# Tuning a nanobody against a helix-turn-helix domain

A phenylalanine juts from one helix of the target, a helix-turn-helix domain protein from Sphingomonas mucosissima. It belongs to a largely hydrophobic site that also offers backbone groups for hydrogen bonding.

Target sequence: MTSDNITEPAQRRYLDEAELAERLGLSVKFLRKQRHLQLPPAYARFGRRIRYPVSEIERFEASALQPLADQSPSARRKDS

Starting nanobody: QVQLVESGGGLVQAGGSLRLSCAASGRTSSSLLRGWFRQAPGKERDIVAAIFRRTDYIYYADSVKGRFTISRDNAKNTVYLQMNSLKPEDTAVYYCNARFASILGGGLLVSWGQGTQVTVSS

Co-folded model of the target and the binder:
Amino acid sequence: MTSDNITEPAQRRYLDEAELAERLGLSVKFLRKQRHLQLPPAYARFGRRIRYPVSEIERFEASALQPLADQSPSARRKDS
Amino acid sequence: QVQLVESGGGLVQAGGSLRLSCAASGRTSSSLLRGWFRQAPGKERDIVAAIFRRTDYIYYADSVKGRFTISRDNAKNTVYLQMNSLKPEDTAVYYCNARFASILGGGLLVSWGQGTQVTVSS
């Protein structure tokens, strides 16, 4: 590999905890709980700092689109 | 707990339009996304469209792209599904859902509405 830098577009590669909370509309407390329980989104640790790769954030968002792909509550309201 | 109420279903001729609404109430934590699913008789519930609360990311199933538009009004906690150029195969019970943060544990929870019937006659 040459020493040339591969320049990424202006797209961000990582978000910190506060930035991700703002993006998701969820609390920093939620994110900390997810990390404590080893739940998505995956994160990287740079020293004492937590960083979330954008790819893992997008994976988390995509997984939420199909929360019950195998089993869903039935629409069987047999009230009539 | 989050309660969801759908409205706007009905009977319409092929080529017609309907607008579904999904109002949320009673929620104790922030939601991540809202979605529309549908279930035709004898079939599984399939995703139709979804929208995140804070971003412009919108998902559409291939079968509805260009015909359906999902939108949100965050101030009213309401999500809409504008359905144009309706076809008989769009006939189904339409459900909205919400994915939201658990108050007590980790993970996301889901709530479903009771559903609204959409019938498209040929």
């Amino acid at each position: 590999m040459t020493s040339d830098n591969i320049t990424e577009p202006a797209q961000r590669r990582y978000l910190d905890e506060a930035e991700l909370a703002e993006r998701l509309g969820l609390s920093v407390k939620f994110l900390r709980k997810q990390r404590h329980l080893q739940l998505p989104p995956a994160y990287a640790r740079f020293g004492r700092r937590i960083r979330y790769p954008v790819s893992e954030i997008e994976r988390f968002e995509a997984s939420a689109l199909q929360p019950l792909a195998d089993q869903s509550p039935s629409a069987r309201r047999k009230d009539s | 707990q989050v309660q969801l109420v759908e409205s706007g279903g009905g009977l319409v001729q092929a080529g017609g339009s309907l607008r579904l609404s999904c109002a949320a109430s009673g929620r104790t934590s922030s939601s991540l996304l809202r979605g529309w699913f549908r279930q035709a008789p004898g079939k599984e519930r399939d995703i139709v469209a979804a929208i995140f609360r804070r971003t412009d990311y919108i998902y559409y199933a291939d079968s509805v792209k260009g015909r359906f538009t999902i939108s949100r009004d965050n101030a009213k906690n309401t999500v809409y599904l504008q359905m144009n150029s309706l076809k008989p195969e769009d006939t189904a019970v339409y459900y909205c859902n919400a994915r939201f943060a658990s108050i007590l544990g980790g993970g996301l929870l889901v709530s479903w509405g009771q559903g609204t019937q959409v019938t498209v006659s040929s």

All structures and outcomes here are computed, and none has been checked by experiment. Residues are numbered sequentially along each chain, without an antibody numbering scheme.

That phenylalanine is the target's Phe30, which meets the binder's CDR3 loop. Every mutation below is in the binder, and each variant is made from and compared with the reference, the best design up to that point.

## 1. R54K and R99E

Binder Arg54 in CDR2 rests against target Arg23, and Arg99 in CDR3 hydrogen-bonds to the backbone of target Ala64. In which direction do R54K and R99E push binding?

Prediction: Downward. The variant has no reliable placement on the target. Glutamate cannot donate a hydrogen bond to a backbone carbonyl, a plausible cause, though R54K may contribute.

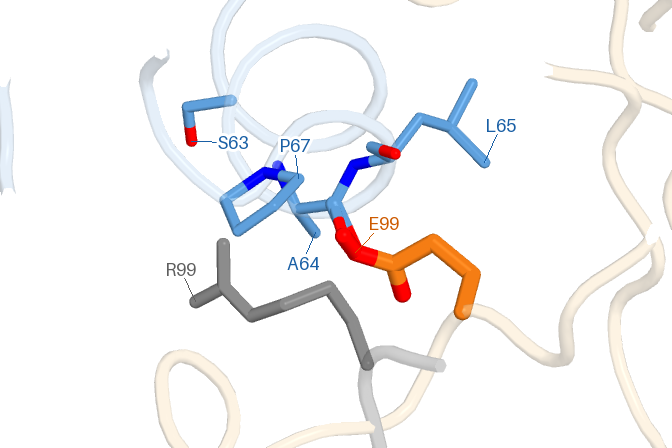
R99E near target Ala64 and Leu65, with the old side chain gray, the new one orange and target residues blue. Each close-up shows one of several predicted models, with close polar atoms joined by dashes; only those that persist from model to model count as bonds in the text.

## 2. F52R

Binder Phe52 in CDR2 lies against target Glu61 and Leu65. Does F52R undermine what the reference already does well?

Prediction: Yes, it undermines it, and the binding mode becomes uncertain. Arginine could in principle pair with the glutamate, but the flat, nonpolar ring probably suits this surface better.

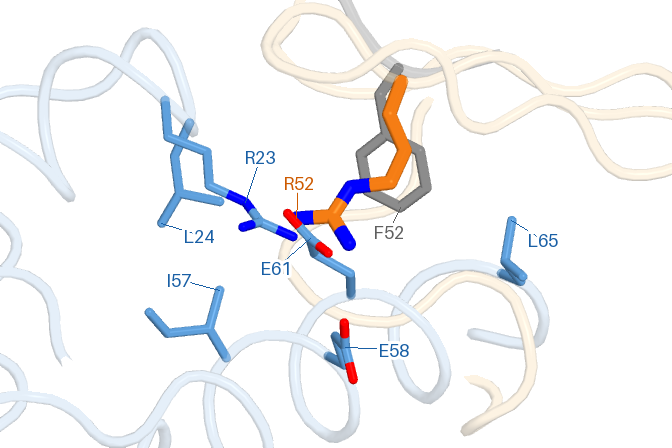
F52R overlaid on the reference pose, near target Glu61 and Leu65.

## 3. L33R and Y59W

Binder Leu33 in CDR1 contacts target Ala64, and Tyr59 in CDR2 contacts target Leu65. Which is expected to bind more tightly, the L33R/Y59W variant or the reference?

Prediction: The reference. The variant finds no convincing fit. Both mutations enlarge side chains beside a nonpolar patch, and one adds charge, so either could be responsible.

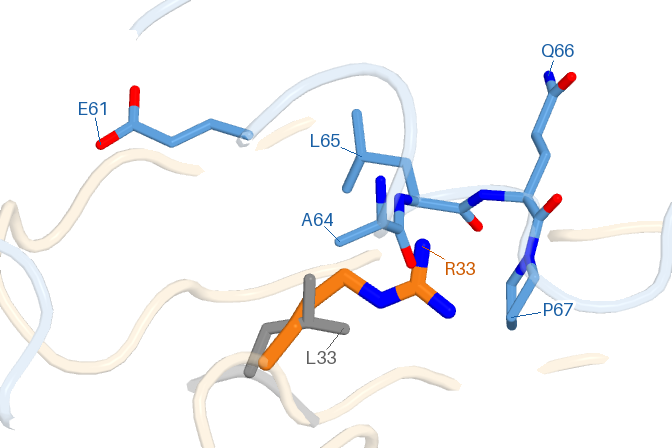
L33R overlaid on the reference pose, near target Ala64 and Leu65.

## 4. L32M and G107T

Binder Leu32 in CDR1 sits against target Leu24, while the backbone of Gly107 in CDR3 hydrogen-bonds to target Gln34. Are L32M and G107T likely to make the binder stickier?

Prediction: No, likely less sticky, with no dependable bound structure. Flexible methionine may fit less snugly than leucine, or branched threonine may strain the loop; the effects cannot be separated.

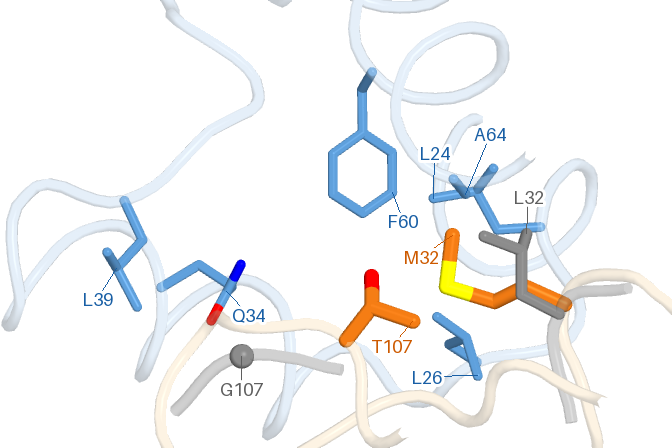
L32M and G107T overlaid on the reference pose, near target Leu24, Gln34 and Phe60.

## 5. S30N and G107H

Binder Ser30 in CDR1 grazes target Gly25 and Leu26, and Gly107 makes its backbone bond to target Gln34. Are S30N and G107H deleterious to binding?

Prediction: No, the pair is neutral, and the reference stays. Asn30 remains peripheral, while His107 gives up the hydrogen bond and leans on target Leu39. One contact may compensate for the other.

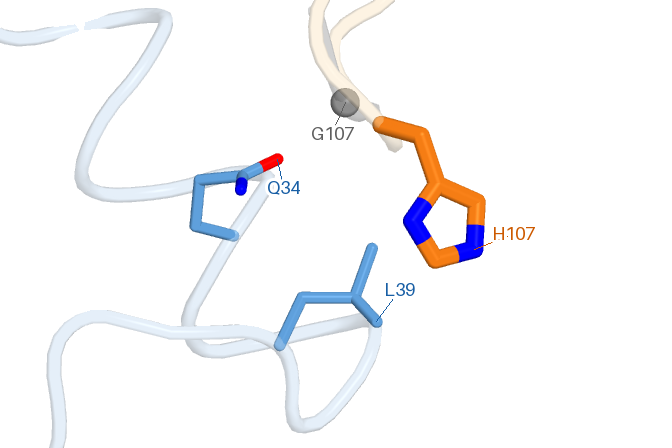
G107H beside target Gln34 and Leu39.

## 6. A50V and R54T

In CDR2, binder Ala50 only just reaches target Leu65, and Arg54 lies along target Arg23. Would ordering A50V with R54T give me a better binder than I have now?

Prediction: No, a worse binder, whose position on the target is unclear. Valine might crowd its neighbours, or threonine might be too short to replace arginine's contact.

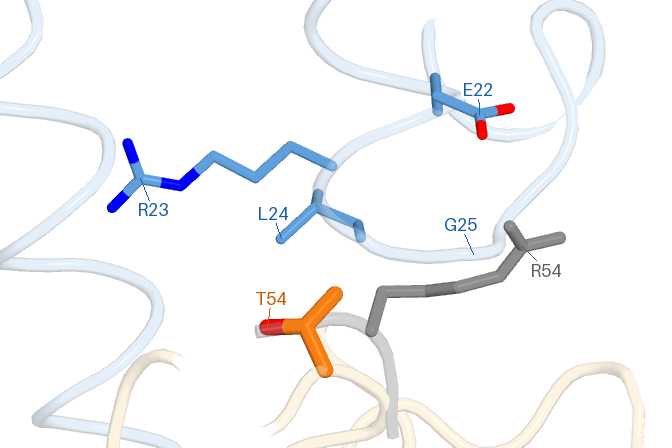
R54T overlaid on the reference pose, near target Arg23 and Leu24.

## 7. R34M and R99K

Binder Arg34 in CDR1 has no lasting target contact, and Arg99 bonds to the backbone of target Ala64. In which direction do R34M and R99K push binding?

Prediction: Upward, and this variant becomes the reference. Lys99 hydrogen-bonds to the backbones of target Ala64 and Gln66 and nestles against Ala64, although binder Arg54 leaves target Arg23. Lysine's compact, positive tip may suit these carbonyls, which fits the decline seen with glutamate. Met34 makes no regular contact but could help indirectly, so neither mutation earns sole credit.

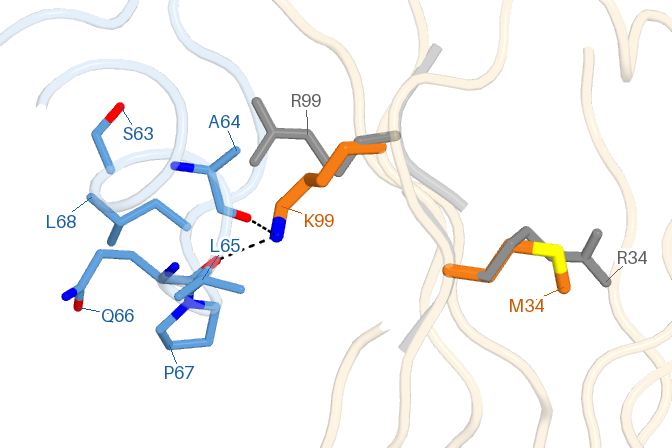
R99K and R34M, with target Ala64, Leu65 and Gln66.

## 8. L33W

Binder Leu33 sits in CDR1 against target Ala64. Does L33W undermine what the reference does well?

Prediction: Yes, severely, and no credible complex emerges. The indole ring is probably too bulky for this spot, consistent with the decline of the earlier variant carrying arginine here.

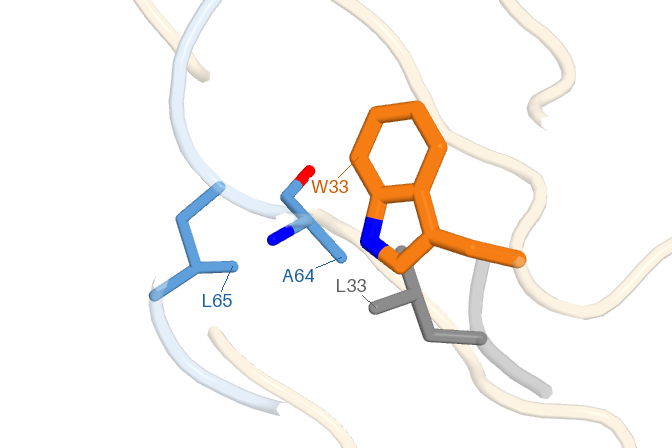
L33W beside target Ala64 and Leu65.

## 9. S31I and L109A

Binder Ser31 in CDR1 brushes target Leu24, Gly25 and Leu26, and Leu109 in CDR3 touches target Asp70. Which is expected to bind more tightly, the S31I/L109A variant or the reference?

Prediction: The variant, which becomes the new reference. Ile31 only skims the two target leucines, and Ala109 has no persistent contact, so the contacts do not explain the gain. Removing a greasy side chain from beside an aspartate may help, but neither mutation is tried alone.

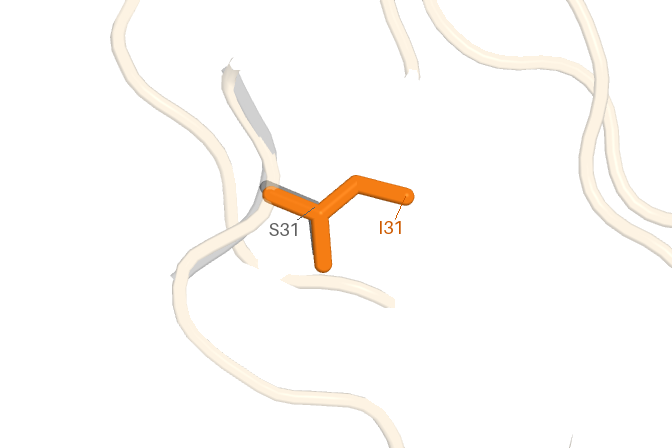
S31I, with no target residue close enough to be drawn.

## 10. N97Y

Binder Asn97, at the base of CDR3, makes no consistent contact with the target. Is N97Y likely to make the binder stickier?

Prediction: Yes, likely stickier, and N97Y is carried forward. Tyr97 lies against target Leu65 and hydrogen-bonds to its backbone, while binder Val110 gains contact with target Pro67. Tyrosine appears to span a gap that asparagine cannot, bringing both a nonpolar ring and a polar tip.

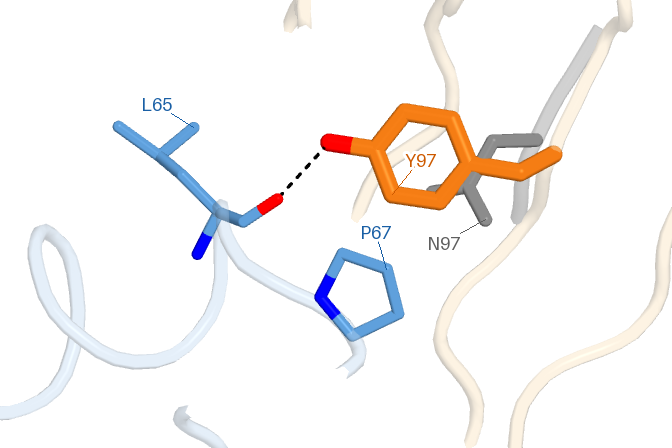
N97Y beside target Leu65 and Pro67.

## 11. F52E

In the current reference, binder Phe52 rests on target Glu61. Is F52E deleterious to binding?

Prediction: Yes, strongly deleterious, leaving no trustworthy binding mode. The new carboxylate would probably repel the target's glutamate. Because arginine also fares worse here, losing the ring likely matters beyond the sign of the charge.

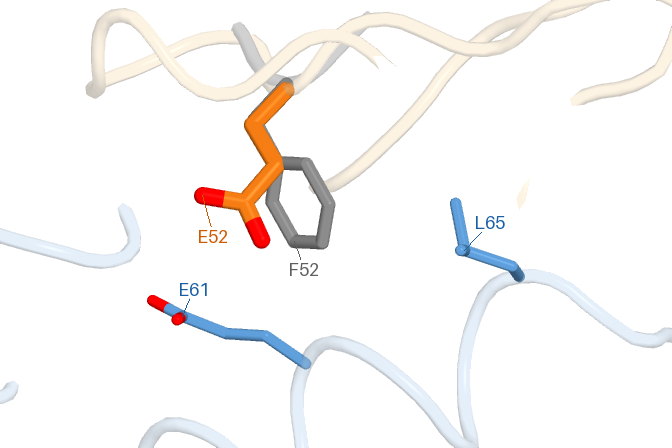
F52E overlaid on the reference pose, near target Glu61 and Leu65.

## 12. L108Y

Binder Leu108 in CDR3 tucks against target Phe30 and Phe60. Would ordering L108Y give me a better binder?

Prediction: No, a much worse binder. Tyr108 keeps both contacts and also reaches target Leu26, so the contacts alone do not account for the drop. A rigid ring with a hydroxyl may sit poorly in a hydrophobic recess that fits leucine.

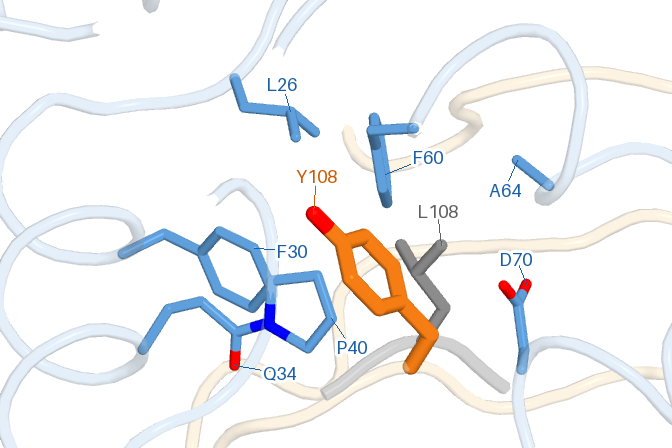
L108Y among target Leu26, Phe30 and Phe60.

## 13. Y97F

Binder Tyr97 touches target Leu65 and bonds to its backbone. In which direction does Y97F push binding?

Prediction: Downward. Phe97 loses the hydrogen bond and does not hold its contact with the leucine either. Since only the hydroxyl is removed, that group probably anchors the ring against the target.

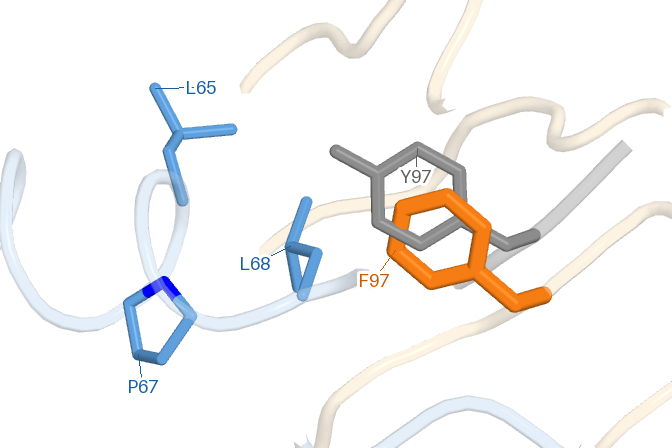
Y97F near target Leu65 and Pro67.

## 14. G106V and L108I

In CDR3, binder Gly106 lightly touches target Lys33, Gln34 and Leu37, and Leu108 meets target Phe30 and Phe60. Do G106V and L108I undermine what the reference does well?

Prediction: Yes, by a wide margin. Val106 settles against target Leu37 and Ile108 still reaches both phenylalanines, so no lost packing explains the result. Both new residues branch close to the backbone, and either may distort this glycine-rich loop.

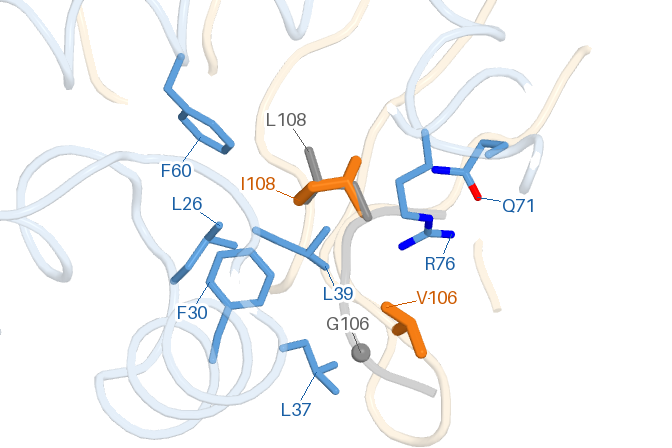
L108I and G106V, with target Phe30, Leu37 and Phe60.

## 15. Y97N and G107A

Binder Tyr97 bonds to the backbone of target Leu65, and Gly107 bonds to target Gln34. Which is expected to bind more tightly, the Y97N/G107A variant or the reference?

Prediction: The reference, by far. Asn97 falls out of contact, and Ala107 merely grazes target Gln34 and Leu39, so both hydrogen bonds disappear. Binder Val110 shifts from target Pro67 to Leu68, and a new salt bridge from binder Arg54 to target Glu22 does not make up the loss. The earlier results at position 97 suggest that removing tyrosine is costly, though G107A may add to it.

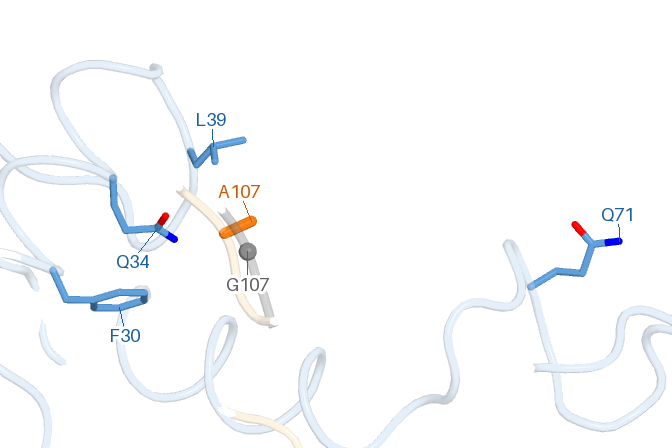
G107A near target Gln34 and Leu39.

## 16. L33A

Binder Leu33 now contacts both Ala64 and Leu65 of the target. Is L33A likely to make the binder stickier?

Prediction: No, likely far less sticky. Ala33 hardly reaches the leucine. New contacts from binder Ile47 and Tyr97 to target Pro67, and from Phe52 to target Leu65, do not compensate. With tryptophan also unfavorable, this position seems to need a medium-sized hydrophobic side chain.

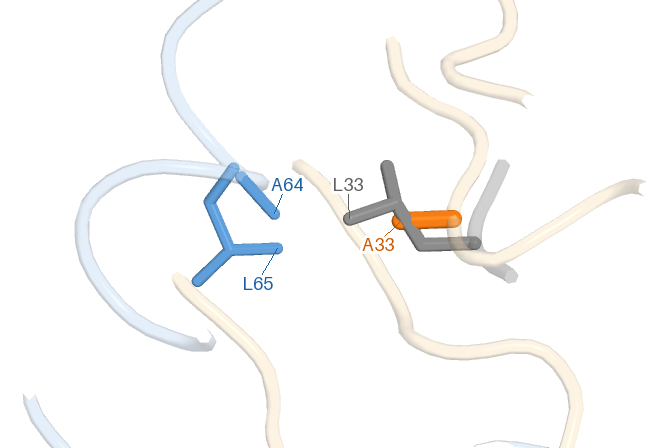
L33A beside target Ala64 and Leu65.

## 17. Y57K and G107A

Binder Tyr57 in CDR2 lies on target Glu61, and Gly107 bonds to target Gln34. Are Y57K and G107A deleterious to binding?

Prediction: No, together they are neutral, and neither is kept. Lys57 forms a salt bridge with target Glu61 but also approaches the like charge of target Arg23, which may cancel the benefit. Ala107 again loses the hydrogen bond, so that bond appears dispensable, at least in this combination.

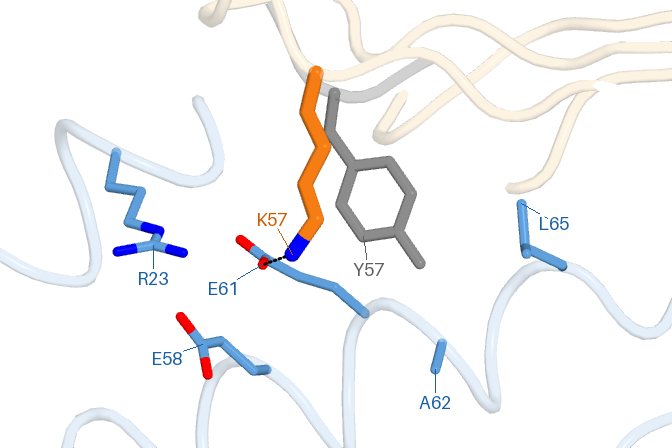
Y57K near target Arg23 and Glu61.

## 18. G105R

Binder Gly105 in CDR3 makes glancing contact with target Lys33 and Leu37. Would ordering G105R give me a better binder?

Prediction: No, an equivalent binder, so the reference stands. Arg105 touches the same residues just as faintly, and its side chain probably points into solvent.

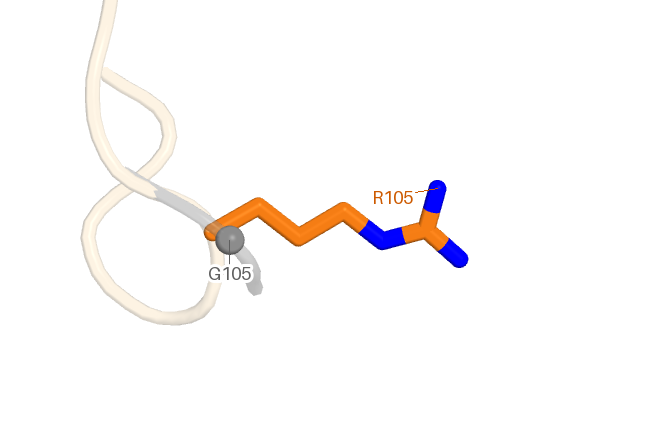
G105R, with no target residue near enough to be drawn.

## What does this target want from a binder?

The best design overall is variant 10, which carries S31I, R34M, N97Y, R99K and L109A. It is predicted to bind far better than the starting nanobody, with a confidently modelled interface.

Final sequence: QVQLVESGGGLVQAGGSLRLSCAASGRTSSILLMGWFRQAPGKERDIVAAIFRRTDYIYYADSVKGRFTISRDNAKNTVYLQMNSLKPEDTAVYYCYAKFASILGGGLAVSWGQGTQVTVSS

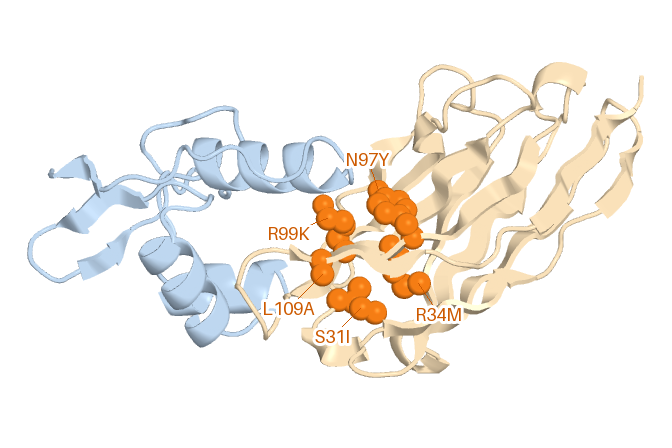
The final complex, with the target pale blue, the binder pale orange and the side chains that differ from the start shown as orange spheres.

The predictions favor a binder that combines close packing with backbone hydrogen bonds along the target's Ala64 to Pro67 stretch. Binder position 97 does best with tyrosine, hydroxyl included, bonding to target Leu65. Position 99 appears to suit a positive donor for the backbone of target Ala64, with lysine in the best design. Position 33 prefers leucine over both alanine and tryptophan. Binder Phe37, Val110 and Trp112 surround target Pro67, though none is varied.

On the rest of the site, the predictions favor leucine at binder position 108, against target Phe30 and Phe60, and phenylalanine at 52, against target Glu61. Binder Leu32 covers target Leu24, Leu26 and Phe60, and Arg53 bonds to the backbone of target Gly25. Positions 30, 57, 105 and 107 accept some substitutions without a predicted gain.

The predictions argue against either charge at binder position 52, large size changes at 33 and tyrosine at 108. On the weaker evidence of paired mutations, they also discourage glutamate at 99 and side chains that branch near the backbone at 106 to 108. An added contact or salt bridge does not by itself ensure better predicted binding; the fit of each side chain seems to matter more.